Student: Which surface of the target, the U3 small nucleolar ribonucleoprotein protein IMP3, does this minibinder cover?
Target: MRQLKFHEQKLLKKHDFLQWKNENNLREIKVMRRYHIQDRDDYHKYNVLVGKARQLALRLSTLPAADPFRAQQESMMLNKLYDMGLLDTGSKMSDVMEKLNVSAFCRRRLPVVMVRLHMSESVSQAVQYVEQGHVRVGPDTITDPAFLVTRNLEDFVTWVDTSKIRRAIATYNDELDDFDLL
Starting binder: QKEEQEKIFEKAIKLFSLFEQKLDEYLESSDSSSPEARELFVKLQQILLDSMIAFVEAFNKKQ

Structure prediction before any mutation:
């Protein structure tokens, strides 16, 4: 099987890249600041995946509406995107074009999920907790803030028992109730 | 582990582009309902959905 040469792919993207770059730099900066993304490559990967998903949705839309194959492939895509948490309950294929975006991916990042779960007051604070090894997802301690929490994993995000954060929370809740001289 | 995710992602996007080009070639000579075009749609979708695995480190190592 002959693969496309790197040079050929680069030439095709260069022209579109120059026109695209000016319009997207501000959006990229806003998103990276809002979700505290440390690695620009993560934003790029999310954006590529969003683009590819939209391309497939458009290609499926060219098939007859009654085609069972179209319905099957649309269902598979929607189910997977729902399972990852990128689309909400009751989503339709039109939502791939309208609601699937880089921000949808960013909202699945572990620190952002932690804020939504009220484990942290800010995304910045949550990033620190994750990098310091204070957070686990199920049995695994996760130290990568880029970890994407799927819809099913949300219930398993918790503190590592020995973390300083867990101790600080316990102290705040007055679990040192031996008030005498502690 | 980050490097392994990067390799998986880069390979997936490269394969996606290759199969997308092949789909376009088939559509020039046949319609989108042809068995060959449908097989390529399935492969493209599998590649896309599997490439999202690059961001779920702990759960996809076992695959």
């Amino acid at each position: 099987m002959r693969q496309l040469k790197f040079h050929e792919q680069k030439l095709l993207k260069k022209h579109d890249f120059l026109q695209w770059k000016n319009e997207n730099n501000l959006r990229e900066i806003k998103v990276m600041r809002r979700y505290h993304i440390q690695d620009r490559d993560d934003y790029h990967k999310y954006n590529v995946l969003v683009g590819k998903a939209r391309q497939l949705a458009l290609r499926l839309s060219t098939l007859p509406a009654a085609d069972p194959f179209r319905a099957q492939q649309e269902s598979m895509m929607l189910n997977k995107l729902y399972d990852m948490g990128l689309l909400d309950t009751g989503s339709k294929m039109s939502d791939v074009m309208e609601k699937l975006n880089v921000s949808a991916f960013c909202r699945r990042r572990l620190p952002v999920v932690m804020v939504r779960l009220h484990m942290s007051e800010s995304v910045s604070q949550a990033v620190q907790y994750v990098e310091q090894g204070h957070v686990r997802v199920g049995p695994d301690t996760i130290t990568d803030p880029a970890f994407l929490v799927t819809r099913n994993l949300e219930d398993f995000v918790t503190w590592v028992d020995t973390s300083k954060i867990r101790r600080a929370i316990a102290t705040y809740n007055d679990e040192l109730d031996d008030f005498d001289l502690l | 582990q980050k490097e392994e995710q990067e390799k998986i992602f880069e390979k997936a996007i490269k394969l996606f582009s290759l199969f997308e080009q092949k789909l376009d070639e088939y559509l020039e000579s046949s319609d989108s309902s042809s068995p060959e075009a449908r097989e390529l749609f399935v492969k493209l979708q599998q590649i896309l959905l599997d490439s999202m695995i690059a961001f779920v480190e702990a759960f996809n190592k076992k695959q």

Tutor: A mostly helical face, where target L49, L56, F69 and M84 lie among charged residues such as K45, R59 and K80. Two binder helices rest across it. All structures and binding effects here are computed from models, not measured.

Student: Binder I53, on helix 2, has no steady target contact. Might I53D be expected to bind more poorly?

Tutor: No, it should bind better, and it becomes the best design so far. D53 forms a salt bridge with target K80, probably putting an idle position to use.

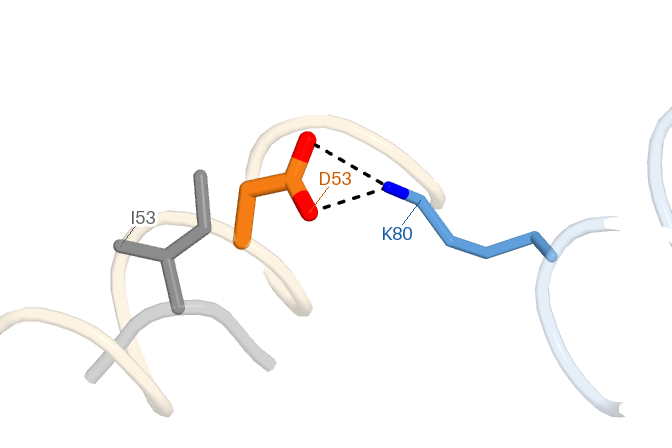
I53D beside target K80, with the old side chain gray, the new one orange and target residues blue. These views use one predicted model apiece and draw its polar contacts as dashes; the text counts only contacts that most of the models share.

Student: Binder M52 packs against target L81 and M84. Is it true that M52L would leave binding unaffected?

Tutor: No, predicted binding rises, so we keep it. L52 retains only M84, while the binder shifts and its helix 1 gains polar contacts with target D41 and K45. The less flexible leucine may favor that seating.

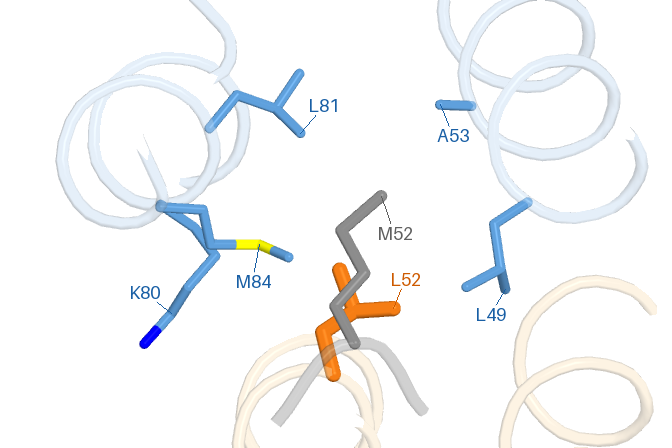
M52L among target L49, A53, K80, L81 and M84.

Student: Binder F16, on helix 1, lies against target K52, A53 and L56. Does F16Y weaken or strengthen the association?

Tutor: It is predicted to weaken it. Y16 hydrogen-bonds to the backbone of target K52 but leaves A53 and L56, apparently a poor exchange for nonpolar packing.

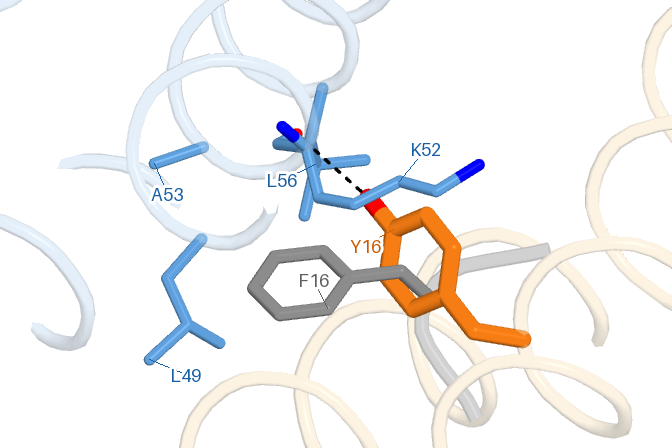
F16Y with target L49, K52, A53 and L56.

Student: Binder S33 sits in a loop, without steady target contact. Should S33T bind worse than the best design so far?

Tutor: No, it should bind about the same. T33 makes no lasting contact either, which likely explains it. We stay with serine.

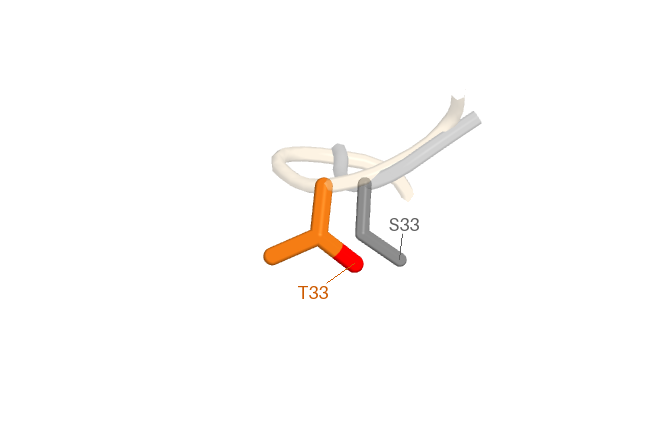
S33T, with no target residue close enough to draw.

Student: Binder F19 touches target L56 and Q73. Does F19Y sacrifice binding strength?

Tutor: No, predicted strength is preserved. Y19 keeps both contacts and adds a hydrogen bond to Q73, which may only repay the cost of taking its hydroxyl out of water. It isn't adopted.

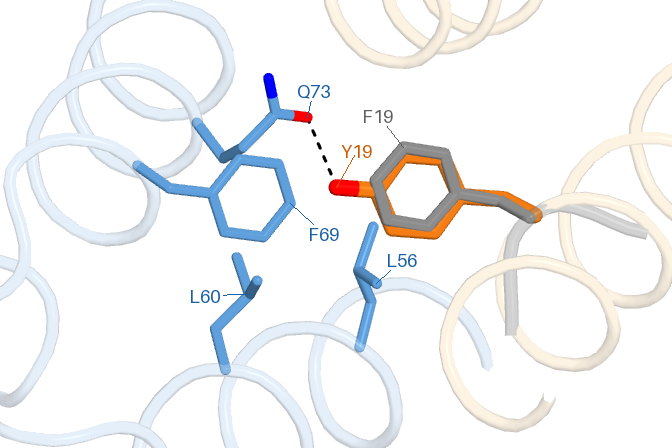
F19Y with target L56, L60, F69 and Q73.

Student: Binder E6 pairs with target K45 near D41, binder L27 touches target L63, and binder Q45 meets target M76 and hydrogen-bonds to Q73's backbone. True or false: E6A/L27Y/Q45I strengthens binding.

Tutor: False; modelled binding weakens. The binder shifts, A6 loses the salt bridge, Y27 meets target R59 and T62, and I45 touches target Q73 and M77. The lost charge pair may matter, but no single mutation can be blamed.

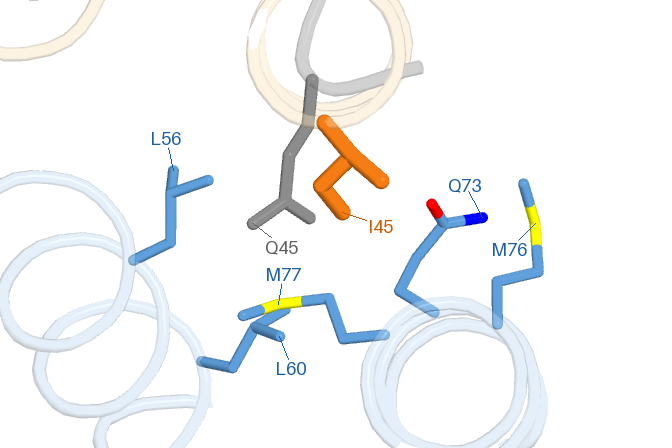
Q45I near target L56, Q73, M76 and M77, with the old binder laid onto the new pose.

Student: Binder I13 touches target V48, binder F41 touches target F69, and binder Q45 still meets target Q73 and M76. Might I13L/F41M/Q45L bind more poorly?

Tutor: No, it should bind better, and all three carry forward. L13 adds target K52, M41 keeps F69, and L45 keeps both neighbors without the hydrogen bond. Better nonpolar fit is plausible, though the credit belongs to the set.

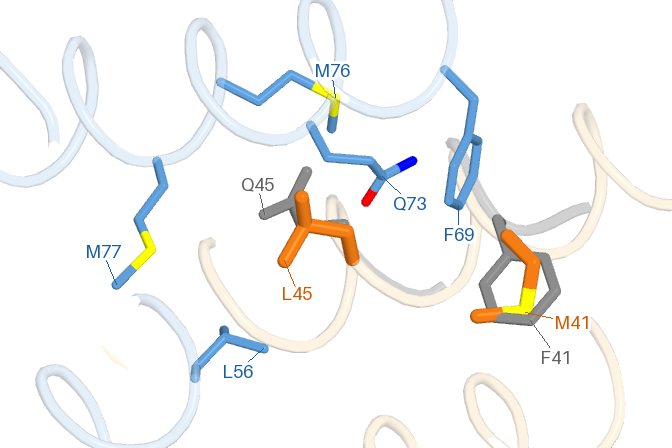
Q45L and F41M with target L56, F69, Q73, M76 and M77.

Student: Binder F16 rests on target K52 and L56, binder L49 on target M76, M77 and K80, and binder F59 on target D42, Y46, A146 and L148. Would F16E/L49Q/F59K leave binding unaffected?

Tutor: No, predicted binding drops. The binder moves, E16 keeps only K52, Q49 only K80, and K59 forms a salt bridge with D42. That probably cannot replace three hydrophobic contacts.

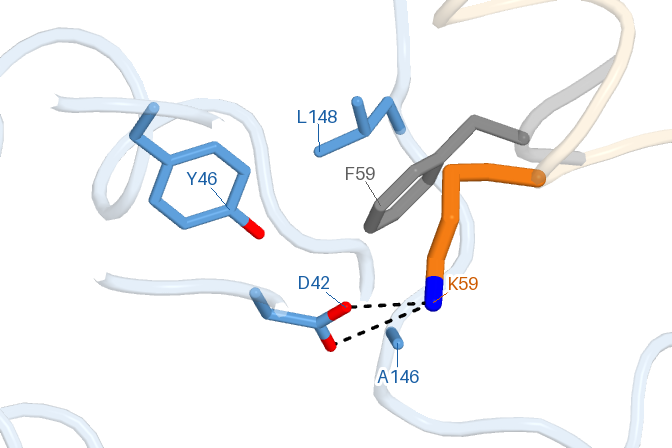
F59K with target D42, Y46, A146 and L148.

Student: Binder Q5 hydrogen-bonds to target K45, while binder L44 has no steady target contact. Does Q5L/L44A weaken or strengthen the association?

Tutor: It strengthens it in the model, giving a new best design so far. L5 lies along target K45, A44 stays clear, and binder K62 gains a salt bridge with target D144. Lysine's hydrocarbon stem may suit leucine, but neither mutation is tested alone.

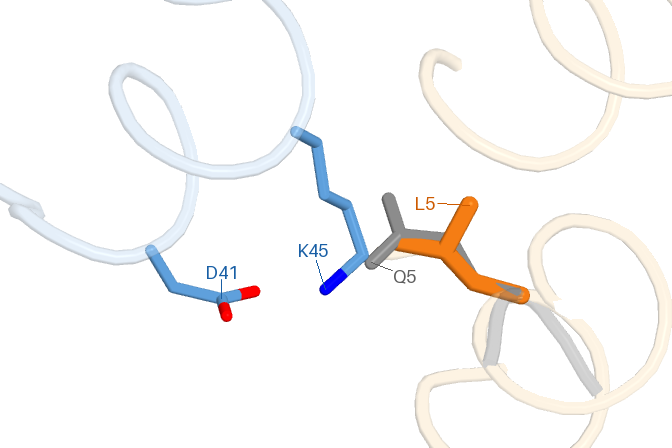
Q5L beside target D41 and K45.

Student: Binder E20 hydrogen-bonds to target Q55, and binder S32, in the loop, has no steady partner. Should E20I/S32P bind worse than the best design so far?

Tutor: Yes, worse is the prediction. I20 only grazes target Q55, L56 and R59, and P32 brushes target T62 and L63. Either the lost hydrogen bond or a stiffer loop could be responsible.

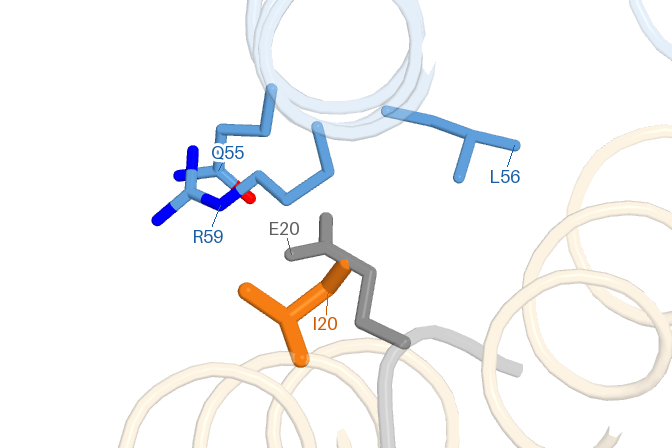
E20I with target Q55, L56 and R59.

Student: Binder V42 sits against target Q72 and M76. Does V42E sacrifice binding strength?

Tutor: Yes, predicted strength falls sharply. E42 meets target F69 and Q73 instead, likely placing a charge against the interface with nothing to balance it.

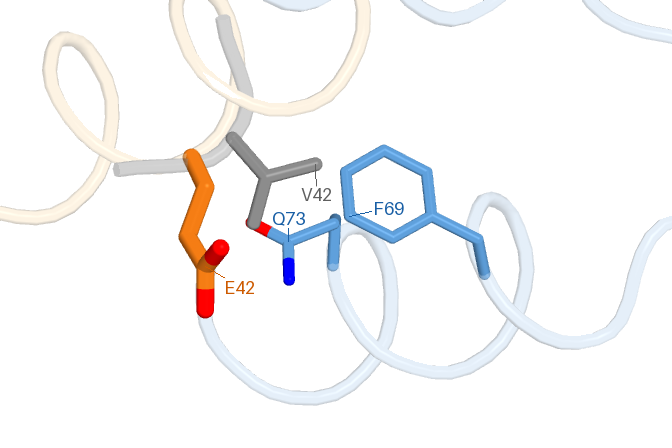
V42E near target F69 and Q73, with the old binder laid onto the new pose.

Student: Binder L49 contacts target M76, M77 and K80. True or false: L49P strengthens binding.

Tutor: False; predicted binding is far weaker, and the model cannot place the binder reliably. Proline lacks the backbone hydrogen a helix needs, so it probably disrupts helix 2.

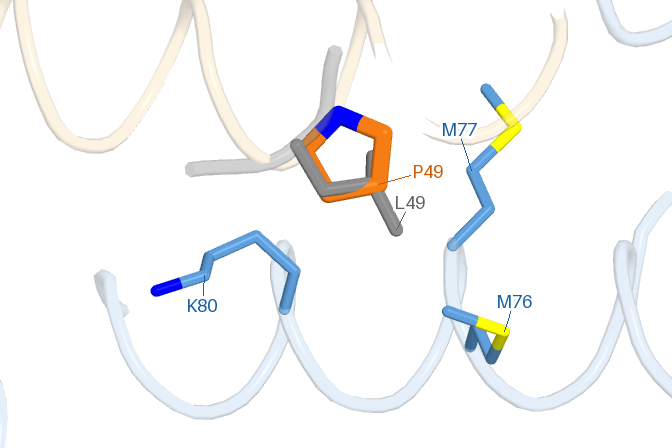
L49P with target M76, M77 and K80.

Student: Binder R38 forms a salt bridge with target D67 and leans on F69. Might R38K bind more poorly?

Tutor: Yes, much poorer binding is expected. K38 keeps both contacts, so they don't explain it. The binder does shift; perhaps arginine's broad, flat tip holds it in place better.

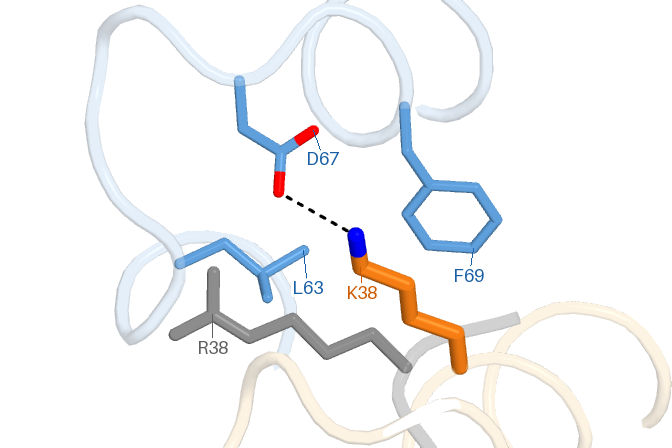
R38K near target L63, D67 and F69, with the old binder laid onto the new pose.

Student: Binder L45 packs against target Q73 and M76. Is it true that L45N would leave binding unaffected?

Tutor: No, predicted binding drops steeply. N45 hydrogen-bonds to target Q73 and touches L56, but loses M76. A short polar side chain seems a poor match for this largely nonpolar spot.

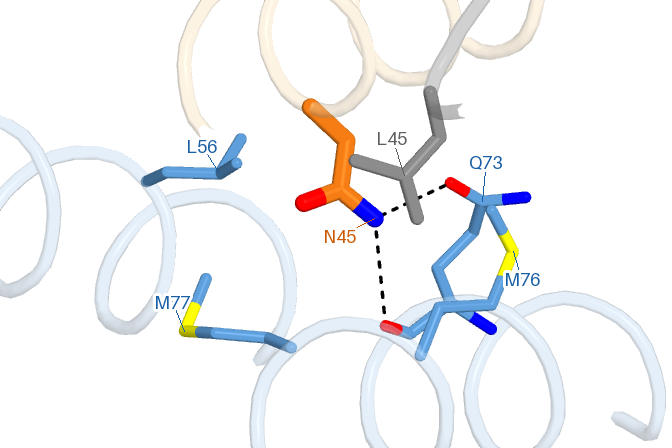
L45N with target L56, Q73, M76 and M77.

Student: Binder F59 nestles among target D42, Y46, A146 and L148. Does F59M weaken or strengthen the association?

Tutor: It weakens it greatly in the model. M59 keeps only A146 and L148, suggesting that the ring's breadth is needed to reach Y46 too.

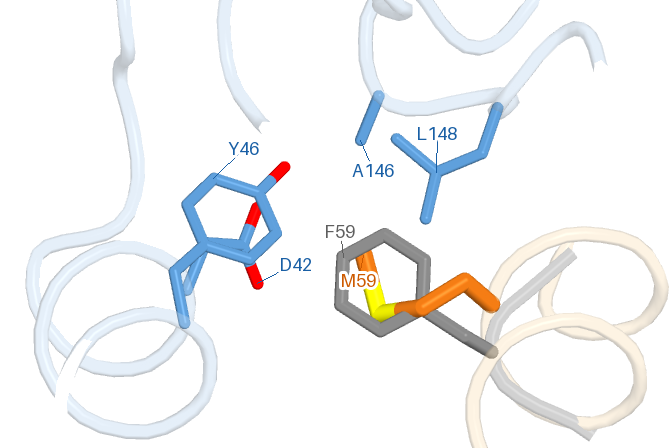
F59M with target D42, Y46, A146 and L148.

Student: Back to binder L45, against target Q73 and M76. Should L45I bind worse than the best design so far?

Tutor: Yes, it should be far worse. I45 touches target L56, L60, Q73 and M77, but loses M76 as the binder shifts. Branching next to the backbone may force a different seating, so being hydrophobic seems insufficient.

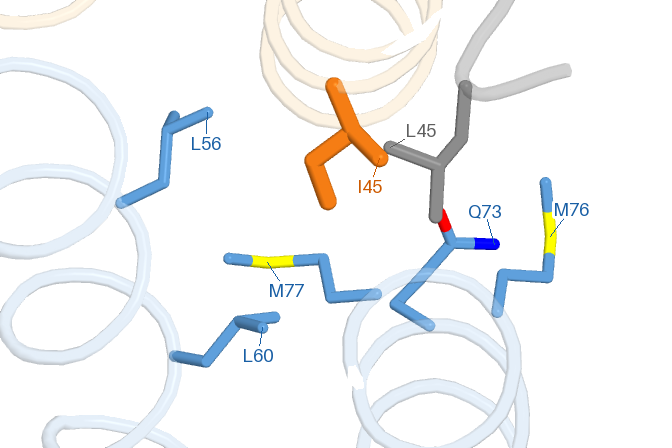
L45I with target L56, L60, Q73, M76 and M77.

Student: Binder F16 covers target K52, A53 and L56. Does F16L sacrifice binding strength?

Tutor: Yes, a large loss is predicted. L16 holds only K52. Like tyrosine and glutamate here, it loses L56, so phenylalanine's particular shape and nonpolar ring probably both matter.

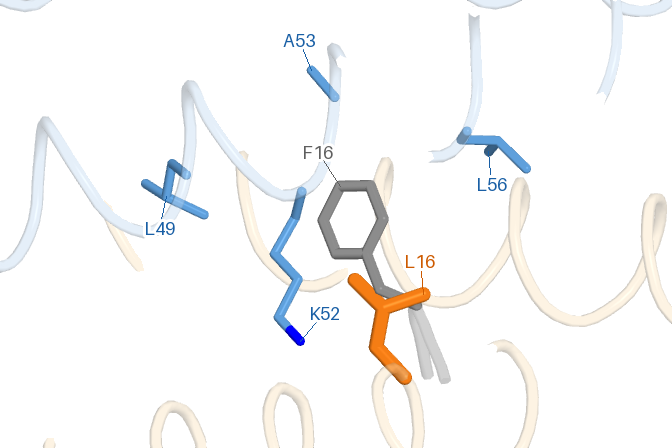
F16L with target L49, K52, A53 and L56.

Student: Binder S32 has no steady contact, and binder F59 meets target D42, Y46, A146 and L148. True or false: S32P/F59M strengthens binding.

Tutor: False; predicted binding is much weaker. P32 skims target T62 and L63, and M59 again misses Y46. Since F59M alone fares similarly, it could account for the loss.

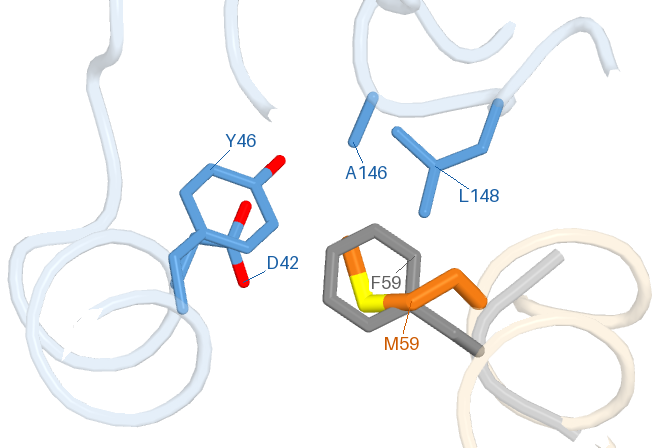
F59M with target D42, Y46, A146 and L148.

Student: Which design comes out best overall?

Tutor: The one from round nine, carrying Q5L/I13L/F41M/L44A/Q45L/M52L/I53D. It is predicted to bind far better than the start, with a confidently modelled interface.
Final binder: QKEELEKIFEKALKLFSLFEQKLDEYLESSDSSSPEARELMVKALQILLDSLDAFVEAFNKKQ

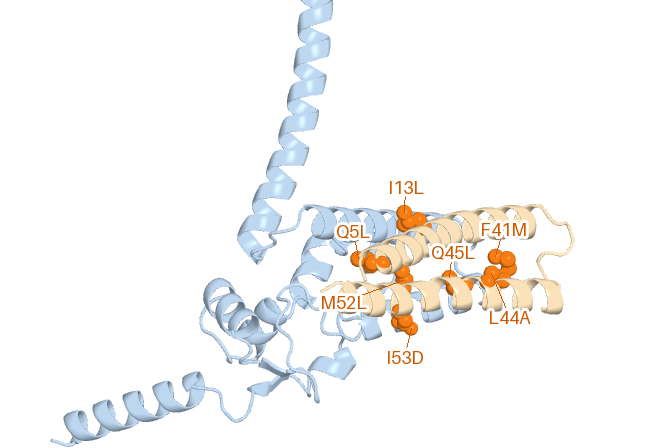
The final complex, with the target pale blue, the binder pale orange and side chains that differ from the start as orange spheres.

Student: So what does this target want from a binder?

Tutor: The predictions favor a nonpolar core of specific shapes: binder F16 against target K52, A53 and L56, binder F59 against target Y46 and L148, and leucines at binder 45, 49 and 52 along target M76, M77 and M84. Around it, they favor binder D53 pairing with target K80, and arginine at binder 38 beside target D67 and F69. Binder L5, L13, M41 and A44 have support only in combination.

They disfavor charge at binder 42, proline at 49, asparagine or isoleucine at 45, and even conservative replacements at 16, 38 and 59. Here, a new hydrogen bond does not appear to repay lost nonpolar packing.